# Fitting a nanobody to the toxin RelE

Let's begin with the surface our nanobody covered: a patch of largely hydrophobic strands, edged by loops and polar side chains, on the bacterial addiction module toxin RelE.

The target sequence: MFTVEYSKPARKALKAMPRNSAKLIFEKIEALAVDPFAANNNVRKLTQHPGYRLRVGDWRVVYLVQEEALLIAVVRIASRGDVYQ

The starting nanobody: QVQLQESGGGLVQPGGSLRLSCAASGFKFKDAMMYWVRQAPEKGLEWVSTIFYKDSLKYYKDSVKGRFTVSRDNAKNTLYLQMNSLKPEDAAQYYCAKPRDDDGIVLLDNDDTYYRGQGTQVTVSS

Modelled complex:
């Protein structure tokens, strides 16, 4: 199981969004942490930034995976349309 | 005042190597994710590599993986890019980039999200 860390911008976004949205994002990230490489139609690899994007409703979560450290680093959470290409 | 200064570019033959350096000042270097990006003539900026503030976490564009190595020396506030097995398509102006927020990210389509230096030119010719 992977450990999840949240960047300062990611934590700020979670505090600013509706509580139900934040709860759902936490649940989806914790599920991702069990096996971040499992097939998931809501995940895609980014091309102009390291890492991946997870879709949760109207929200997009940008995260990095370090397999050797068993670490998922969530670096940005934003509404759709703001996500790094 | 954030300052980034790239150096180490030059002219090499295909298959050659170069080591780029980026001298950084004006921020807590050890707390920042640092990026290498590049721009070929008449093309947009392209992400190359990122090193997390934990210097064991390194990420590469697929086309450079296995050939390029990013590293940092937090004591010297310096970012490095070792480029081996250089190809003509690697020719570009190379920039180091720092997110505006120390633990933020660089968005290449939004100049307000990052700082970069003047760049250093890498030319690969037969």
């Amino acid at each position: 199981m992977f450990t999840v860390e949240y960047s300062k911008p990611a934590r700020k976004a979670l505090k600013a969004m509706p509580r139900n949205s934040a709860k759902l994002i936490f649940e989806k990230i914790e599920a991702l942490a069990v096996d971040p490489f499992a097939a998931n139609n809501n995940v895609r690899k980014l091309t102009q930034h390291p890492g991946y994007r997870l879709r949760v409703g109207d929200w997009r979560v940008v995260y990095l995976v370090q397999e050797e450290a068993l670490l998922i680093a969530v670096v940005r959470i934003a509404s759709r349309g703001d996500v790094y290409q | 005042q954030v300052q980034l200064q790239e150096s180490g570019g030059g002219l090499v033959q295909p298959g050659g190597s170069l080591r780029l350096s980026c001298a950084a000042s004006g921020f807590k270097f050890k707390d920042a994710m640092m990026y290498w990006v590049r721009q070929a003539p008449e093309k947009g900026l392209e992400w190359v590599s990122t090193i997390f503030y934990k210097d064991s976490l390194k990420y590469y564009k697929d086309s450079v993986k296995g050939r390029f190595t990013v590293s940092r020396d937090n004591a010297k506030n310096t970012l490095y890019l070792q480029m081996n097995s250089l190809k003509p398509e690697d020719a570009a102006q190379y920039y180091c980039a720092k997110p505006r927020d120390d633990d933020g990210i660089v968005l290449l389509d939004n100049d307000d999200t990052y700082y970069r230096g003047q760049g250093t030119q890498v030319t690969v010719s037969s």

Every structure, and every verdict on whether binding rose, fell or held, was computed rather than measured. Numbering runs sequentially along each chain, with no antibody scheme, and residues belong to the binder unless I assign them to the target. Each round began from the best design so far, the working design.

## Round 1

We began with D to N at position 103, D to E at 109 and T to S at 113, all in CDR3. D103 had rested against target P9, D109 had grazed target Q85, and T113 had no lasting contact.

With these substitutions in place, the binder was predicted to bind far better, and it became the working design. N103 brushed target V75 and R76, E109 sat free, and S113 met target Y84. I105 also reached target V62, while framework links to target Q48 and K45 disappeared. The loop may have settled more comfortably, but no single substitution can take the credit.

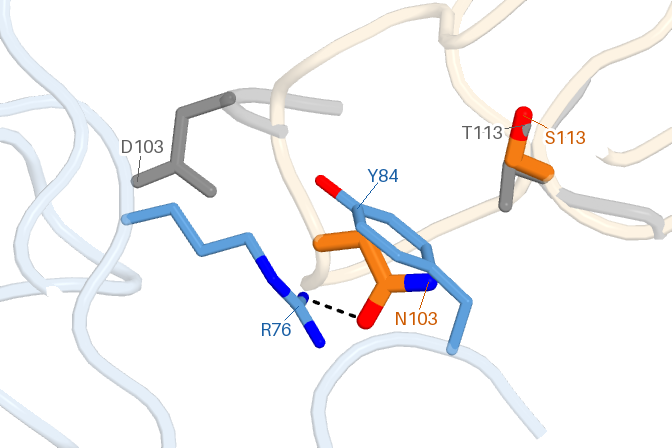
D to N at 103 and T to S at 113 near target R76 and Y84, with the old binder laid onto the new pose, old side chains gray, new ones orange and target residues blue. Dashes in these pictures mark polar contacts in a single prediction; only those that persist from model to model count as bonds in the text.

## Round 2

Next came L to Q at position 57, in CDR2, where leucine had leaned on target Q66.

The variant's predicted affinity was about the same, so the working design stayed. Glutamine leaned on the same neighbor, suggesting that this contact did not require a hydrophobic side chain.

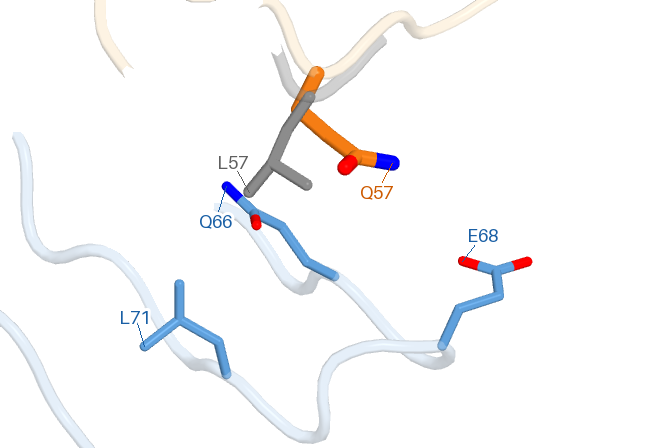
L to Q at 57, with target Q66, E68 and L71.

## Round 3

The binder was altered by I to Y at position 105, a CDR3 residue nestled against target H49, V62 and V75.

Its modelled grip was thereby greatly loosened. Tyrosine kept target H49 and V75 and added R76, but lost V62. A compact aliphatic side chain probably fitted this hydrophobic spot better than a broad ring.

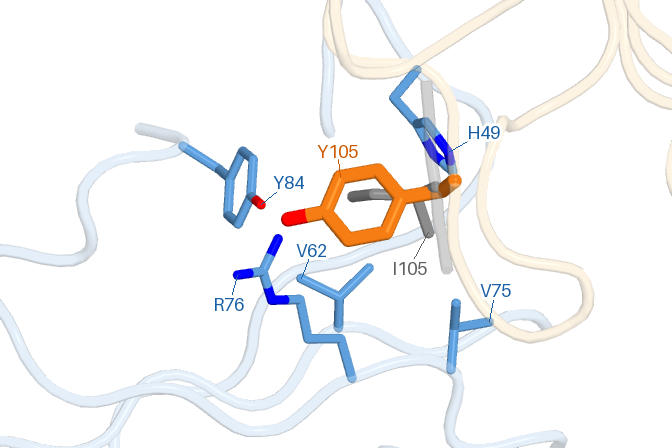
I to Y at 105, with target H49, V62, V75, R76 and Y84.

## Round 4

In CDR2 came Y to M at position 53, where tyrosine had only grazed target S7.

Against the working design, computed affinity was far lower. Methionine found no steady partner, and neighboring F52 lost target A73. Perhaps the tyrosine ring had helped position the loop.

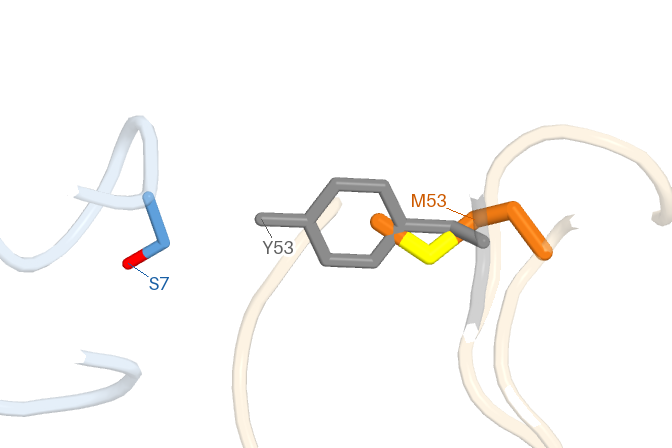
Y to M at 53, with target S7.

## Round 5

Then came Y to F at position 35, in CDR1. Tyrosine had both pressed against target H49 and hydrogen-bonded to it.

Basically, this pushed predicted binding sharply downward. No reliable bound arrangement emerged. Since only a hydroxyl had been removed, its hydrogen bond was probably an anchor.

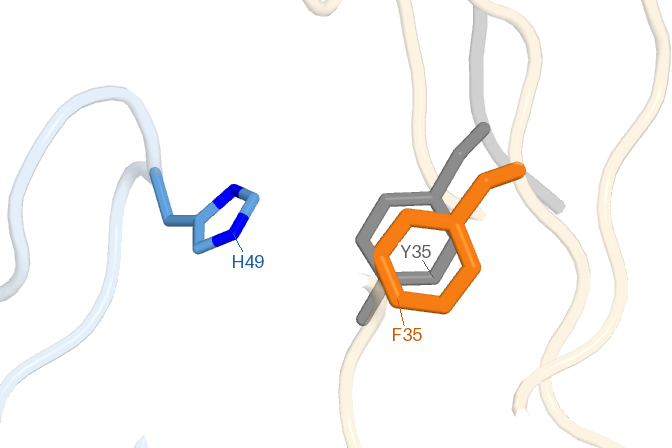
Y to F at 35, with target H49.

## Round 6

This round combined T to V at position 50 and Y to F at 59, in CDR2, with L to D at 108, in CDR3. T50 had touched target P50, Y59 target P50 and L64, and L108 target Q48.

This binder fell far short of the working design in predicted binding. It shifted, with F59 against target L64, V65, Q66 and A73, V50 grazing target L64, and D108 unengaged. W47 also lost its backbone hydrogen bond to target Q48. A weaker hold on the target's Q48–P50 loop may explain the loss, though the blame cannot be divided.

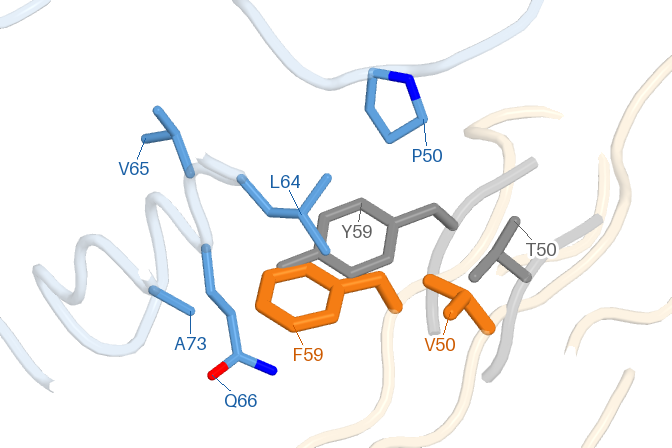
Y to F at 59 and T to V at 50, with target P50, L64, V65, Q66 and A73.

## Round 7

Here we had Y to N at position 53, N to K at 103 and N to A at 110. The old contacts were all light: Y53 with target S7, N103 with target V75 and R76, and N110 with target Y84.

With these in place, the binder was expected to bind worse. K103 made a backbone hydrogen bond to target R76 and A110 met target Q85, while N53 lost touch. Removing Y53 may have hurt again, but this round did not isolate it.

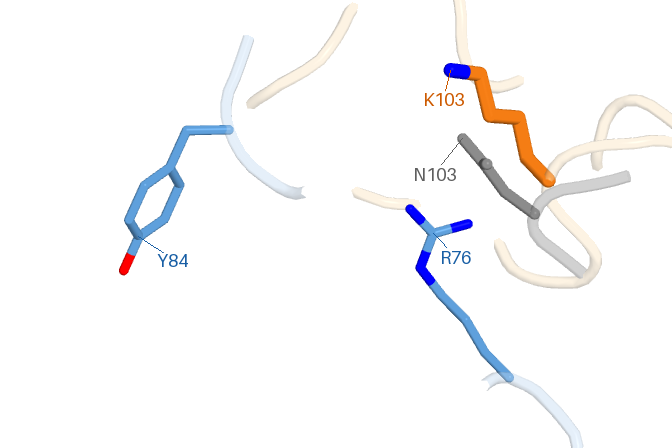
N to K at 103, with target R76 and Y84.

## Round 8

We returned to CDR3 with I to N at position 105, where isoleucine had lain against target H49, V62 and V75.

Compared with the working design, modelled affinity was far lower, and the binder could not be placed with confidence. Taken with the tyrosine result, this suggested that the site needed both hydrophobicity and a suitable shape.

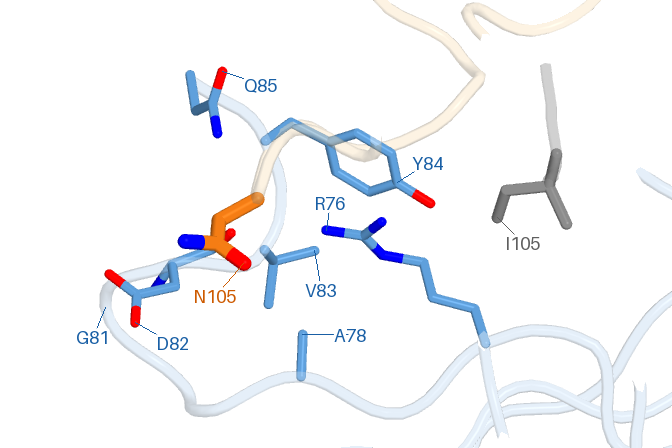
I to N at 105, laid onto the earlier design's pose, with target R76, A78 and G81 through Q85.

## Round 9

The binder was altered by Y to R at position 59, whose ring had covered target P50 and L64.

Its predicted grip loosened. Arginine touched the same pair, but the binder moved: D102 and G104 gained backbone hydrogen bonds to target R76, and F52 lost target A73. A flexible, charged chain probably seated this hydrophobic patch less well than tyrosine had.

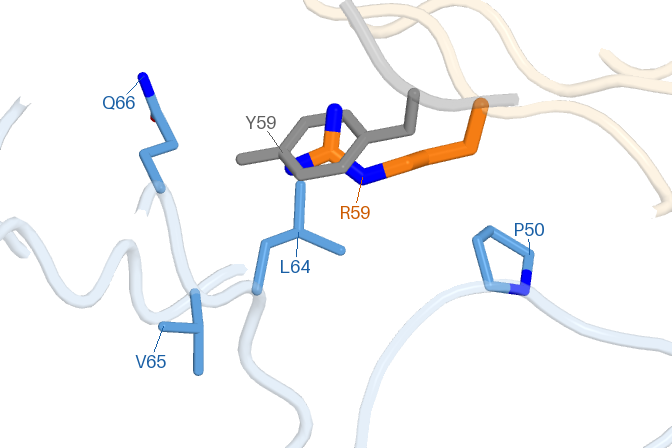
Y to R at 59, with target P50, L64, V65 and Q66.

## Round 10

Next was D to F at position 102, in CDR3, where aspartate had skimmed target P9.

For this variant, computed affinity was far below the working design's. Phenylalanine skimmed the same proline, so the contacts did not explain the drop.

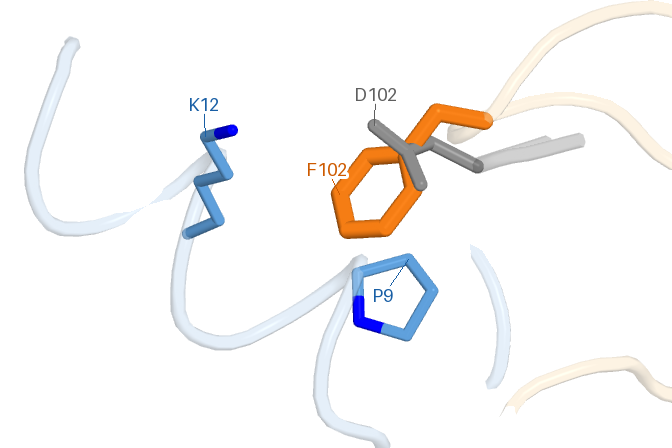
D to F at 102, with target P9 and K12.

## Round 11

This round brought T to G at position 50, K to H at 54 and D to Q at 112. T50 had rested on target P50, K54 in CDR2 had formed a salt bridge with target E5, and D112 in CDR3 had no regular partner.

Together, they pushed predicted binding downward. G50 and Q112 made no lasting contact, and H54 merely brushed target E5. The lost packing, the lost charge pair, or both could have been responsible.

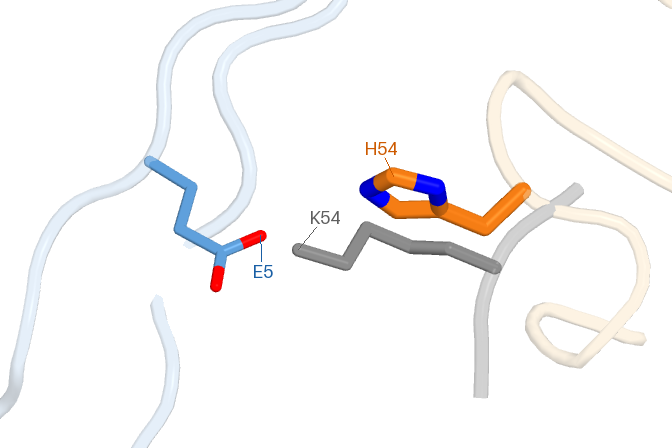
K to H at 54, with target E5.

## Round 12

Then came Y to H at position 35, L to I at 107 and D to K at 112. Y35 had held target H49, L107 in CDR3 had lain against target Y84, and D112 had been free.

The binder carrying these greatly underperformed the working design in modelled binding. No dependable placement was found. That echoed round 5 and made the loss of Y35 a likely, though unisolated, cause.

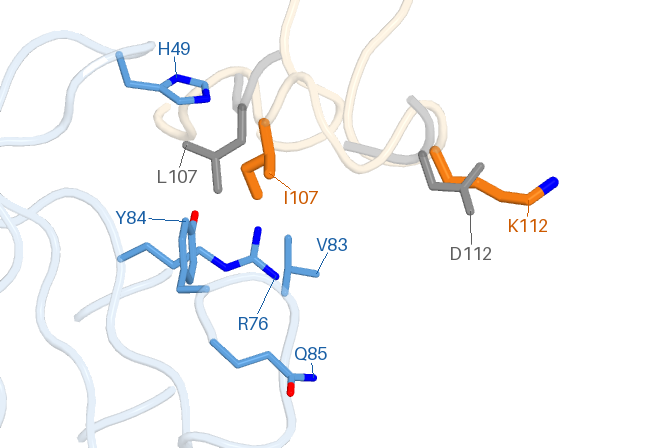
L to I at 107 and D to K at 112, with target H49, R76, V83, Y84 and Q85.

## Round 13

Next came N to M at position 110, in CDR3, where asparagine had lightly touched target Y84.

With methionine in place, the binder was predicted to bind worse. M110 settled against target V83, but that hydrophobic contact apparently did not repay the loss of a small polar residue.

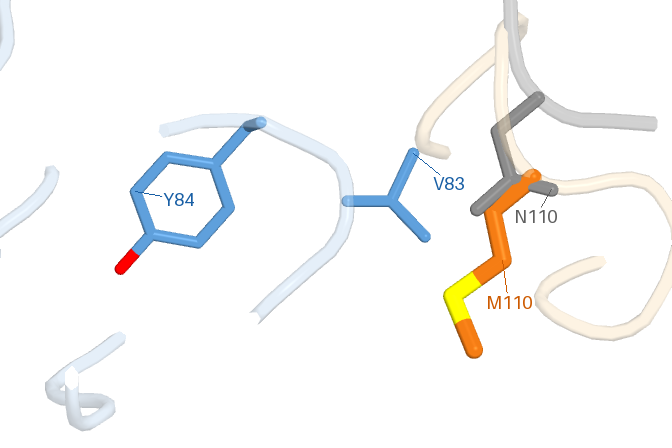
N to M at 110, with target V83 and Y84.

## Round 14

N to W at position 110 replaced the same asparagine beside target Y84.

The variant's expected affinity was far lower than the working design's. Tryptophan also reached target V83, and the binder shifted. Its bulk may have compounded the cost of losing asparagine.

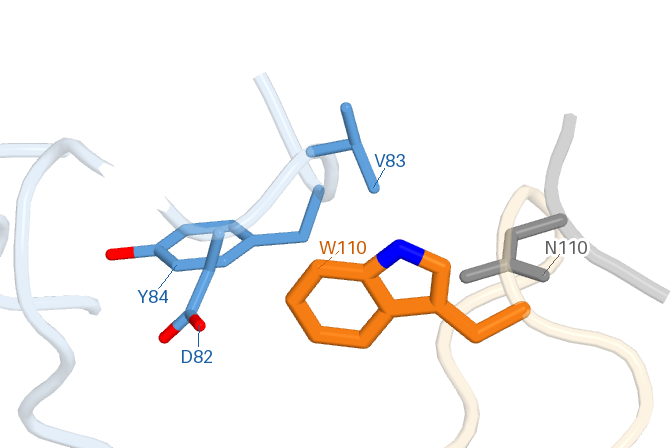
N to W at 110, with target D82, V83 and Y84.

## Round 15

The binder was altered by F to L at position 52, in CDR2, where phenylalanine had spanned target L64, A73 and V75.

Its modelled grip was thereby greatly tightened, and this became the working design. Leucine kept only target L64, but Y53 gained a hydrogen bond to target E5, and S56 a backbone hydrogen bond to target Q66. The smaller side chain probably let CDR2 settle where its neighbors could form those bonds.

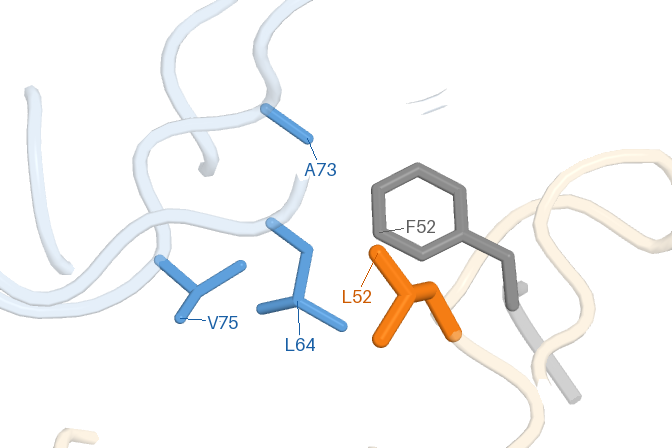
F to L at 52, with target L64, A73 and V75.

## Round 16

Then came D to N at position 112, where aspartate had no steady contact.

Against the new working design, computed affinity was similar, and the substitution was not kept. N112 made a backbone hydrogen bond to target Y84, which seemingly brought little net benefit.

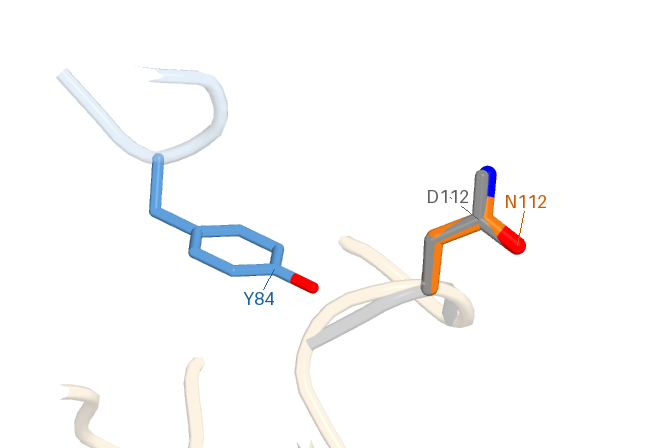
D to N at 112, with target Y84.

## Round 17

This round combined Y to N at position 59 with two CDR3 substitutions, D to G at 101 and L to I at 108. Y59 had covered target P50, L64 and V65, D101 had grazed target Y84, and L108 had touched target Q48.

In short, these pushed predicted binding downward. N59 kept target P50 and hydrogen-bonded to target Q66, while S56 lost its bond there. G101 sat free, and I108 retained its partner. Losing the ring's coverage of the strand was a plausible cause, though the other substitutions may have contributed.

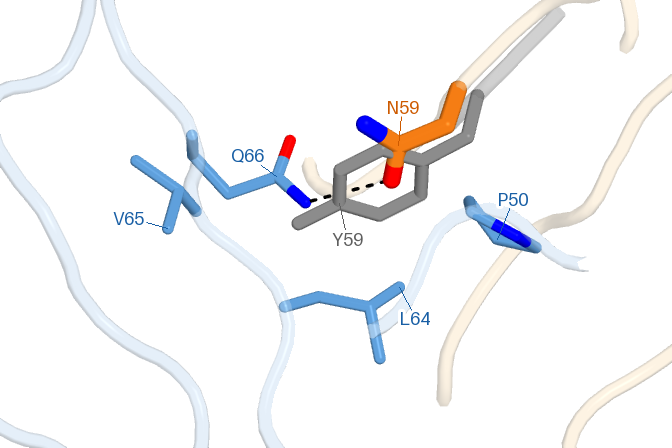
Y to N at 59, with target P50, L64, V65 and Q66.

## What RelE asked of a binder

The best design carried the substitutions from rounds 1 and 15, giving L52, N103, E109 and S113, and was predicted to bind far better than the start.

Its sequence: QVQLQESGGGLVQPGGSLRLSCAASGFKFKDAMMYWVRQAPEKGLEWVSTILYKDSLKYYKDSVKGRFTVSRDNAKNTLYLQMNSLKPEDAAQYYCAKPRDDNGIVLLENDDSYYRGQGTQVTVSS

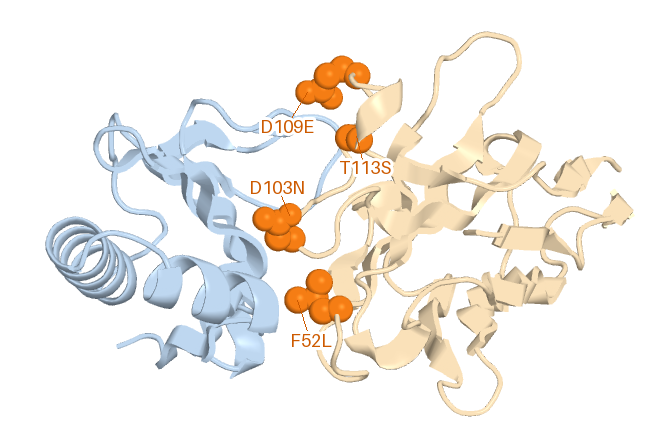
The whole final complex, with the target pale blue, the binder pale orange and side chains that differ from the start as orange spheres.

So what did the predictions favor? At the target's Q48–P50 loop, they favored tyrosine at 35, hydroxyl included, with W47, T50 and L108 packed alongside. Over the hydrophobic strands, they favored compact aliphatic residues, L52 and I105, plus tyrosine at 59. Around the rim, the best design offered polar partners: Y53 and positively charged K54 for target E5, and backbone hydrogen bonds from S56 to target Q66 and from N103 to target R76.

Positions 57 and 112 each tolerated an amide. The predictions argued against large hydrophobic residues at 102 and 110, against tyrosine or asparagine at 105, and against giving up the tyrosines at 35, 53 and 59. On this surface, they favored a close fit over added bulk.